The starting design was a 92-residue helical minibinder directed at isoform 6 of RNA-binding protein 26. Nothing was measured in the laboratory: every structure and outcome here was computed.

Target: MVSKMIIENFEALKSWLSKTLEPICDADPSALAKYVLALVKKDKSEKELKALCIDQLDVFLQKETQIFVEKLFDAVNTKSYLPPPEQPSSGSLKVEFFPHQEKDIKKEEVTICVNTLQVI

Starting design: MSKEDYIGKAAKLLEELGPEKSSLALRIFRKFPESEAEVALEAVEILVEGDDDEEALEELLENSELPDPEFAYRLALLAAAVKKIKKEAASS

The two are predicted to dock like this:
């Protein structure tokens, strides 16, 4: 049986990663968090992803690498990186806004290549 | 050229830039696979030499046609490490 890691909310995980990496890394925590997300998104088993993360993050985390990777995969598997549910009751049925001005929302250019240079 | 040759060239550039602070940048460079090493070395050359490195790096990435999004993030981490060396070298 091959277990597959499931990430329900990438923004929440990114935030958790930044906070967790900040005290233990020699690199920019925000940039490293994005790198870790790219690694764990690969279509591999949990064991393979864990080994990949240990190998690739050693350069940044050194002796903290194993502890961090164990903590990361525990957080993903227990979903402890997620915020608590924000509404216990049913949500609004209708947007309160008067949206007749929002007739087209075009797909803005969000290219990976352009965003790469913003991290520098 | 071999990956070892690319590593040698990158090490020379980074150590000349800041010998005490170059180890992180070089460790990141070593993580690039051989297929990406030539582009990564070009990026190091841009970062070490240029003041307009943002535009030159963007052009390099667009022209490289590398399919792996991990390359862009790894390169950003390399660039951040080189920028740190330059900043600390300049603040004496």

The binder engaged mainly through its second and fifth helices. On the second, Arg27 and Lys31 lay against target Val59, Ile28 met target Phe60, and Lys31 also bonded to target Asp55. On the fifth, Tyr73, Arg74 and Leu77 surrounded target Tyr35, flanked by Glu70 at target Lys42 and Lys84 at target Asp26. All changes below were made in the binder.

## Mutant 1: positions 24, 28 and 69

This mutant changed leucine 24 to histidine, isoleucine 28 to phenylalanine and proline 69 to leucine. Leu24 had grazed target Asp26, Val59 and Phe60, Ile28 had rested on target Phe60, and Pro69 had no lasting contact. In the prediction, the combination seemed to hurt binding, and it was dropped. No reliable pose emerged, so the cause remained unclear.

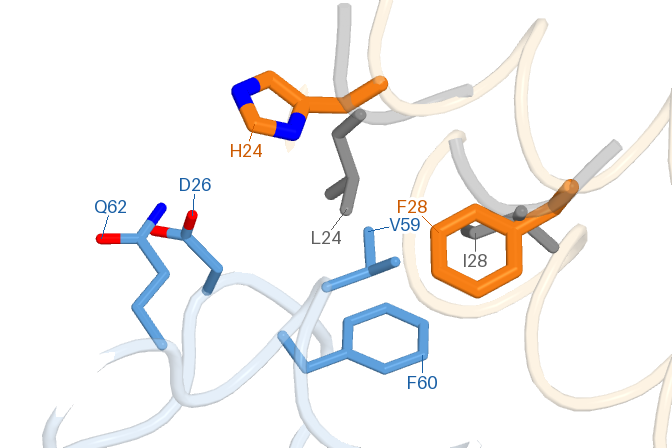
Isoleucine 28 to phenylalanine and leucine 24 to histidine near target Asp26, Val59 and Phe60, with old side chains gray, new ones orange and target residues blue. In every panel, a dashed line is a polar contact in that particular model; a bond that most other predictions lack is treated as absent in the text.

## Mutant 2: positions 24, 76 and 77

The changes were leucine 24 to arginine, alanine 76 to proline and leucine 77 to valine. Leu24 had lain at the interface edge, Ala76 had brushed target Thr116, and Leu77 had nestled among target Ala31, Leu32, Tyr35 and Phe60. Predicted affinity decreased, and the starting design was retained. The complex could not be placed with confidence. Proline may have distorted the fifth helix, or valine underfilled the hydrophobic patch.

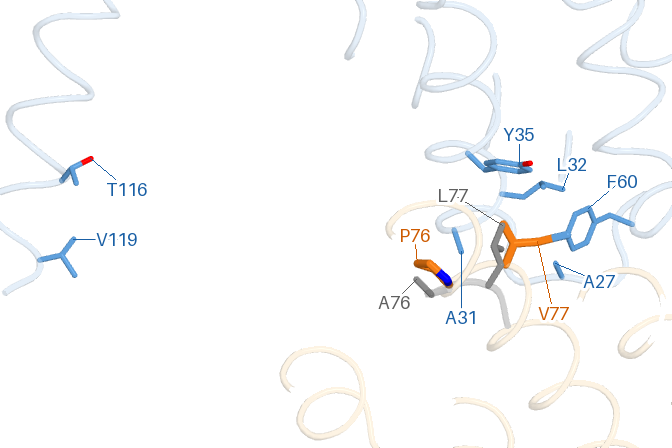
Leucine 77 to valine and alanine 76 to proline, with target Leu32, Tyr35, Phe60 and Thr116.

## Mutant 3: positions 31, 69 and 77

Here the changes were lysine 31 to leucine, proline 69 to alanine and leucine 77 to phenylalanine. Lys31 had formed a salt bridge and hydrogen bond with target Asp55, Pro69 had been free of the target, and Leu77 had occupied the hydrophobic patch. The set was predicted to be detrimental and was discarded. The pose was uncertain; the lost charge or crowding by phenylalanine could have contributed.

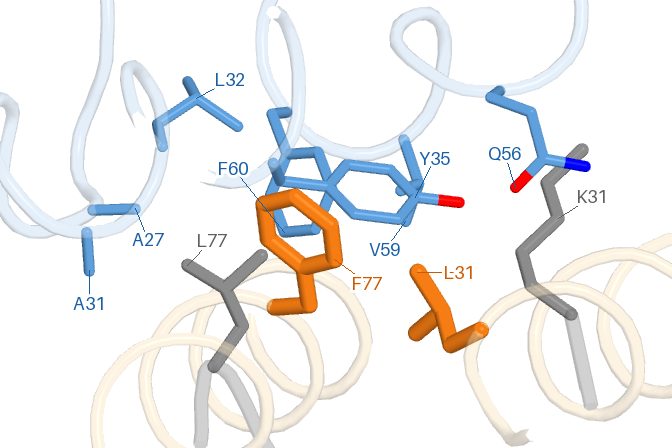
Leucine 77 to phenylalanine and lysine 31 to leucine, with target Leu32, Tyr35, Val59 and Phe60.

## Mutant 4: positions 77 and 79

This mutant combined leucine 77 to isoleucine, at the same patch, with alanine 79 to glutamate, where there had been no steady contact. The computed result was a loss, leaving the starting design in place. Again no dependable pose formed. Every replacement of Leu77 had accompanied a loss, suggesting that its shape mattered, although none was tested alone.

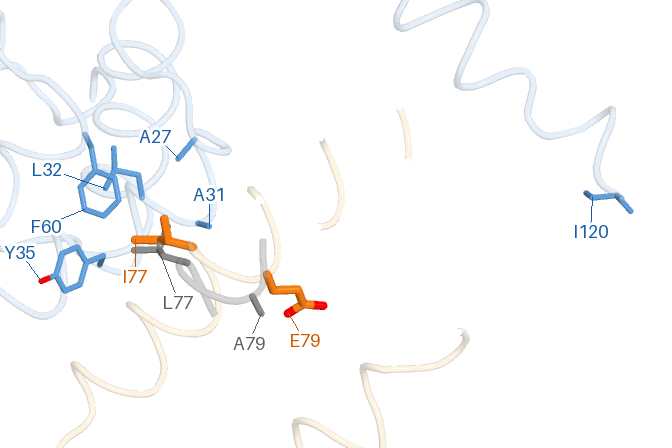
Leucine 77 to isoleucine and alanine 79 to glutamate, with target Leu32, Tyr35, Phe60 and Ile120.

## Mutant 5: positions 28 and 54

The changes were isoleucine 28 to lysine, beside target Phe60, and glutamate 54 to isoleucine, where the glutamate had skimmed target Leu117. Afterward, modelled affinity was lower, and neither was kept. The binding position was unresolved, but a charged lysine plausibly suited the nonpolar surface poorly.

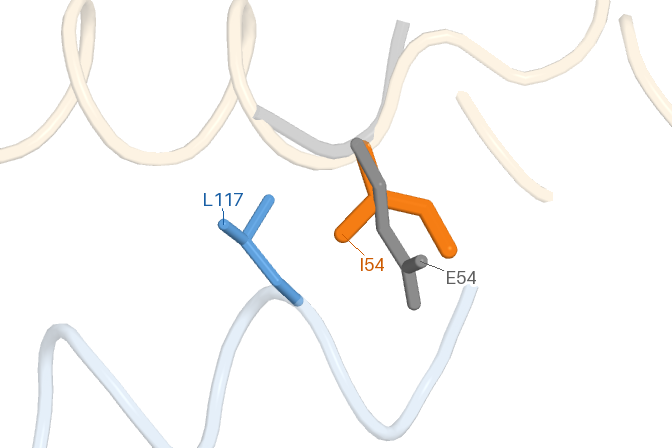
Glutamate 54 to isoleucine near target Leu117, with the mutant laid onto the earlier design's pose.

## Mutant 6: position 70

The sole change was glutamate 70 to alanine. Glu70 had lain against target Lys42 in a salt bridge. The change seemed to help predicted binding greatly, and this became the best design so far. Ala70 lightly touched target Tyr35, Ala38, Leu39 and Lys42, while binder Ile28 gained contact with target Val59. A small side chain probably let the helices settle together, outweighing the lost charge pair.

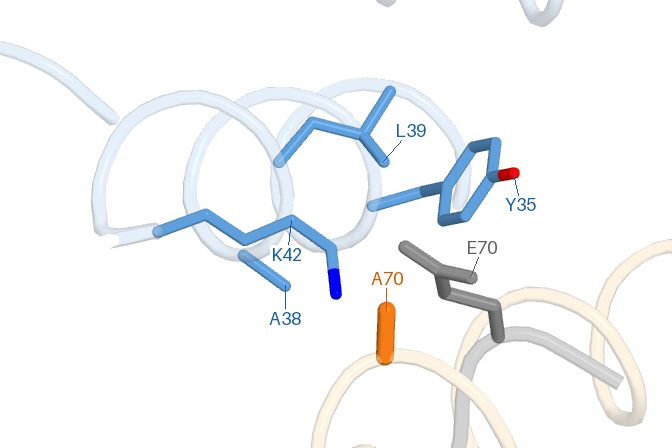
Glutamate 70 to alanine, with target Tyr35, Ala38, Leu39 and Lys42.

## Mutant 7: positions 73 and 74

This mutant changed tyrosine 73 to phenylalanine and arginine 74 to lysine. Tyr73 had covered target Lys34, Tyr35, Ala38 and Ile112, and Arg74 had hydrogen-bonded to target Tyr35 and Gln56. Predicted affinity was roughly maintained, and the pair was not adopted. Phe73 preserved the ring's contacts and added target Glu109; Lys74 still lay against target Tyr35 but bonded only to Gln56. The tyrosine hydroxyl therefore appeared dispensable.

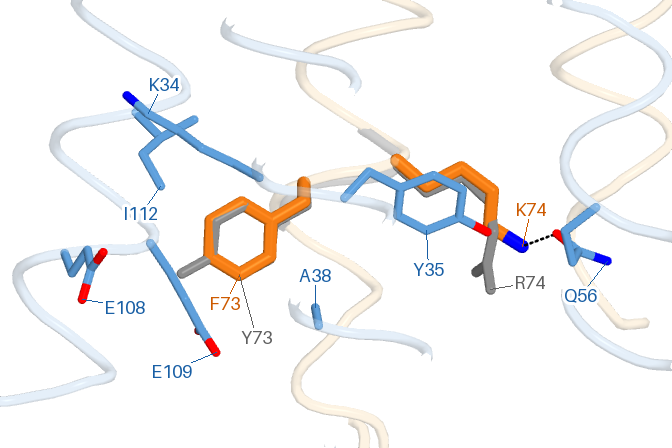
Tyrosine 73 to phenylalanine and arginine 74 to lysine, with target Lys34, Tyr35, Ala38 and Gln56.

## Mutant 8: positions 1, 42 and 84

The changes were methionine 1 to proline, glutamate 42 to arginine and lysine 84 to arginine. Only Lys84 had reached the target, by now just grazing its Asp26. The set was predicted to be beneficial, and all were carried forward. Arg84 formed a salt bridge with target Asp26, while the others remained out of contact. Arginine's reach offered a plausible explanation, though its effect was not isolated.

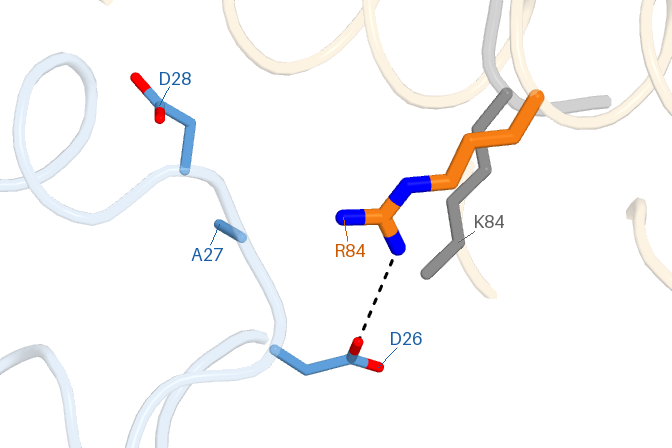
Lysine 84 to arginine, with target Asp26, Ala27 and Asp28.

## Mutant 9: positions 18 and 80

This mutant paired glycine 18 to histidine, in a loop without target contact, with alanine 80 to leucine, where the alanine had rested on target Ile120. The computed result was a gain over the best design so far, and both were kept. His18 made no steady contact and Leu80 only brushed target Asp28 and Ala31, so the contacts did not explain the gain.

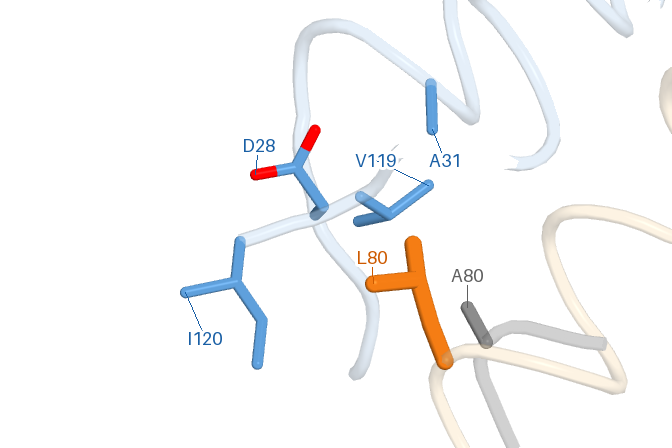
Alanine 80 to leucine, with target Asp28, Ala31, Val119 and Ile120.

## Mutant 10: positions 51 and 76

The changes were aspartate 51 to glutamate, in a loop clear of the target, and alanine 76 to glutamate, where the alanine had sat against target Thr116. Modelled affinity was about the same, and neither was retained. Glu51 stayed clear, while Glu76 formed a salt bridge with target Lys34 and the pose shifted. The bridge may simply have offset the lost packing.

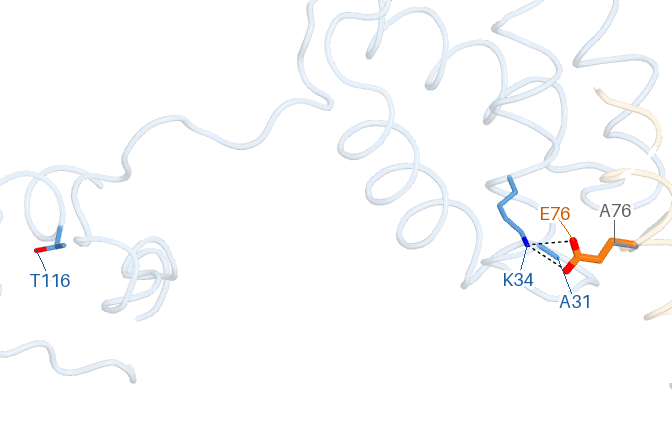
Alanine 76 to glutamate in mutant 10, with target Ala31, Lys34 and Thr116.

## Mutant 11: position 76

Alanine 76 to glutamate was then made alone, again replacing the contact with target Thr116. It seemed neutral for predicted binding and was set aside. The bridge to target Lys34 and the shifted pose both recurred, indicating that this charge pair brought no net benefit by itself.

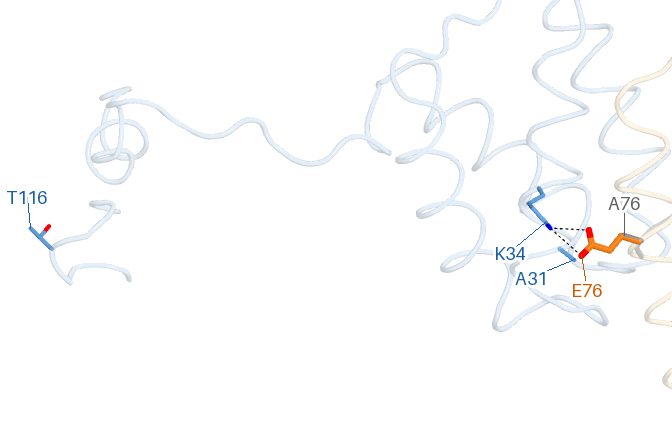
Alanine 76 to glutamate alone, with target Ala31, Lys34 and Thr116.

## Mutant 12: positions 73, 76 and 80

This mutant changed tyrosine 73 to asparagine, alanine 76 to glutamine and leucine 80 to tyrosine. Tyr73 had spanned target Lys34, Tyr35, Ala38 and Ile112, Ala76 had met target Thr116, and Leu80 had skimmed target Asp28 and Ala31. Predicted affinity decreased, and the mutant was dropped. In a shifted pose, Asn73 retained only target Tyr35, Gln76 made no lasting contact, and Tyr80 lay on target Ala27 and Asp28. Since phenylalanine had been tolerated at 73, losing the ring was a likely contributor.

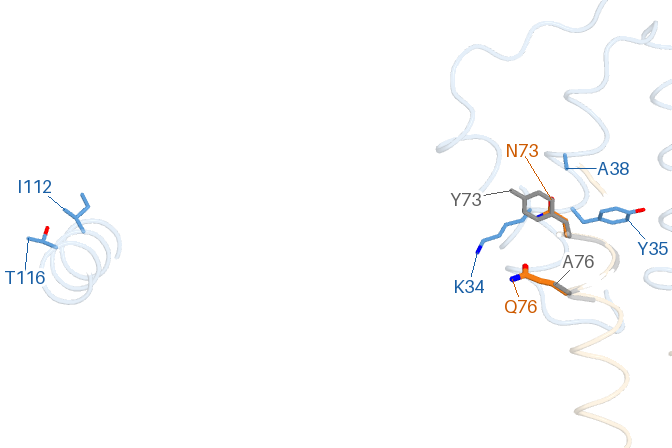
Tyrosine 73 to asparagine and alanine 76 to glutamine, with target Lys34, Tyr35, Ala38, Ile112 and Thr116.

## Mutant 13: positions 68 and 76

The changes were aspartate 68 to serine and alanine 76 to proline. Asp68 had by now formed a salt bridge with target Lys42, and Ala76 had touched target Thr116. The pair was predicted to be strongly detrimental and was rejected. Ser68 lost the bridge, while Pro76 kept its contact. The pose moved: binder Leu24 settled on target Val59 and Phe60, and binder Tyr73 traded its packing on target Lys34, Tyr35 and Ala38 for a backbone hydrogen bond. Helix distortion by proline and the missing bridge were both plausible causes.

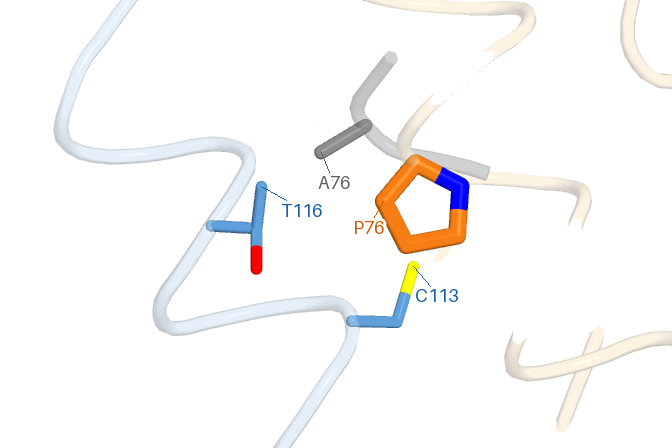
Alanine 76 to proline, with target Cys113 and Thr116.

## Mutant 14: position 83

The single change was lysine 83 to leucine, where the lysine had grazed target Leu117 and Ile120. The computed result was approximate parity with the best design so far, which was retained. Leu83 only brushed target Leu117, and was probably too peripheral for added hydrophobicity to matter.

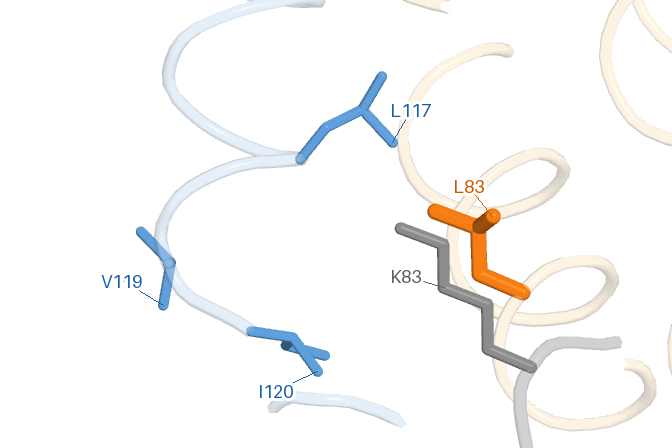
Lysine 83 to leucine, with target Leu117, Val119 and Ile120.

## Mutant 15: positions 68 and 80

This mutant combined aspartate 68 to glutamate, at the bridge to target Lys42, with leucine 80 to glutamine, near target Asp28 and Ala31. Modelled affinity was lower, and both were discarded. Glu68 preserved the bridge, while Gln80 hydrogen-bonded to target Asp28 and lay against target Thr116 and Ile120. These added contacts did not account for the loss.

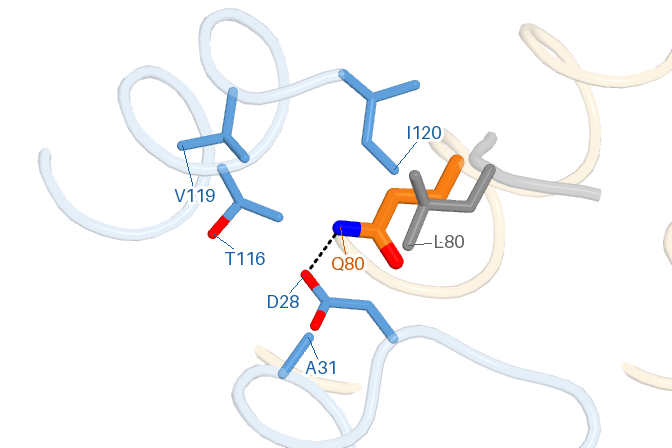
Leucine 80 to glutamine, with target Asp28, Ala31, Thr116 and Ile120.

## Mutant 16: positions 7, 61 and 76

The changes were isoleucine 7 to valine, leucine 61 to valine and alanine 76 to glutamate. Ile7 had no steady contact, Leu61 had skimmed target Cys113, and Ala76 had rested on target Thr116. Together they seemed to help predicted binding and were carried forward. Glu76 again bridged to target Lys34 in a shifted pose; neither valine held a target contact. Because Glu76 alone had been neutral, the valines presumably contributed indirectly, perhaps through the binder's internal packing.

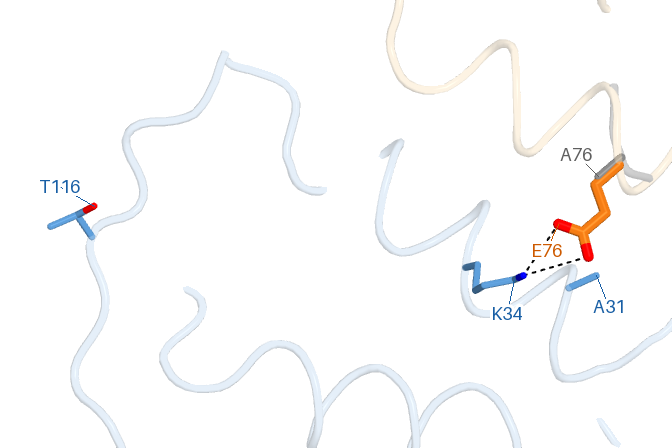
Alanine 76 to glutamate in mutant 16, with target Ala31, Lys34 and Thr116.

## Mutant 17: positions 24 and 85

This mutant changed leucine 24 to arginine and isoleucine 85 to valine. Leu24 had grazed target Asp26 and Val59, and Ile85 had no lasting contact. Predicted affinity increased, and both were kept. Arg24 formed a salt bridge with target Asp26 and hydrogen-bonded to its backbone, while Val85 stayed clear and binder Leu80 lost contact with target Asp28. Charge pairing probably helped. The same arginine had featured in the loss of mutant 2, perhaps outweighed there by the changes at 76 and 77.

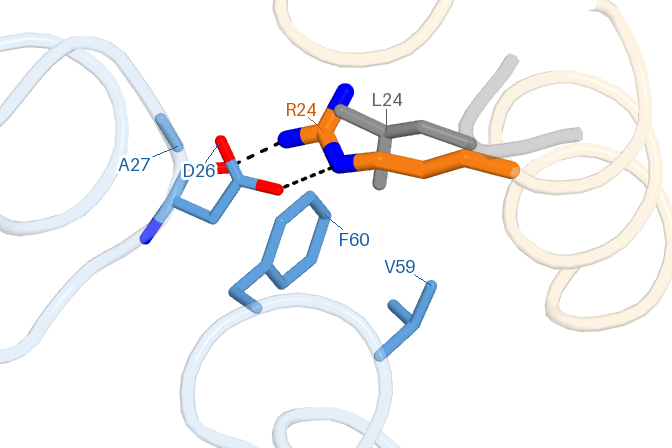
Leucine 24 to arginine, with target Asp26, Ala27, Val59 and Phe60.

## The final design and the target's preferences

Mutant 17 was the best design overall, combining the changes of mutants 6, 8, 9, 16 and 17. Its predicted binding was far better than the starting design's, and its interface was modelled with confidence.

Final design: PSKEDYVGKAAKLLEELHPEKSSRALRIFRKFPESEAEVALRAVEILVEGDDDEEALEELVENSELPDPAFAYRLELLALAVKRVKKEAASS

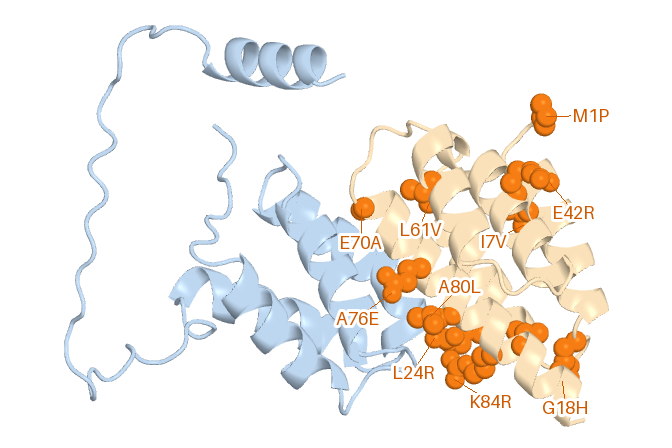
The whole final complex, with the target pale blue, the binder pale orange and side chains that differ from the start as orange spheres.

The predictions favored a closely fitted nonpolar center: binder Leu77 against target Ala31, Leu32, Tyr35 and Phe60, Ile28 against target Val59 and Phe60, and an aromatic ring at 73 across target Lys34, Tyr35 and Ala38. The clearest single preference was for small alanine over glutamate at binder position 70.

Around that center, they favored complementary charges: binder Arg24 and Arg84 at target Asp26, Lys31 near target Asp55 and Asp58, and Asp68 at target Lys42. Binder Arg27 covered target Val59, and a long basic residue at 74 reached target Tyr35 and Gln56. Glu76 paired with target Lys34 but was neutral alone.

The predictions argued against proline at 76, replacing Leu77 or Ile28, removing the ring at 73, and tyrosine or glutamine at 80, although each was tested only alongside other changes. An added salt bridge or hydrogen bond did not by itself ensure better predicted binding.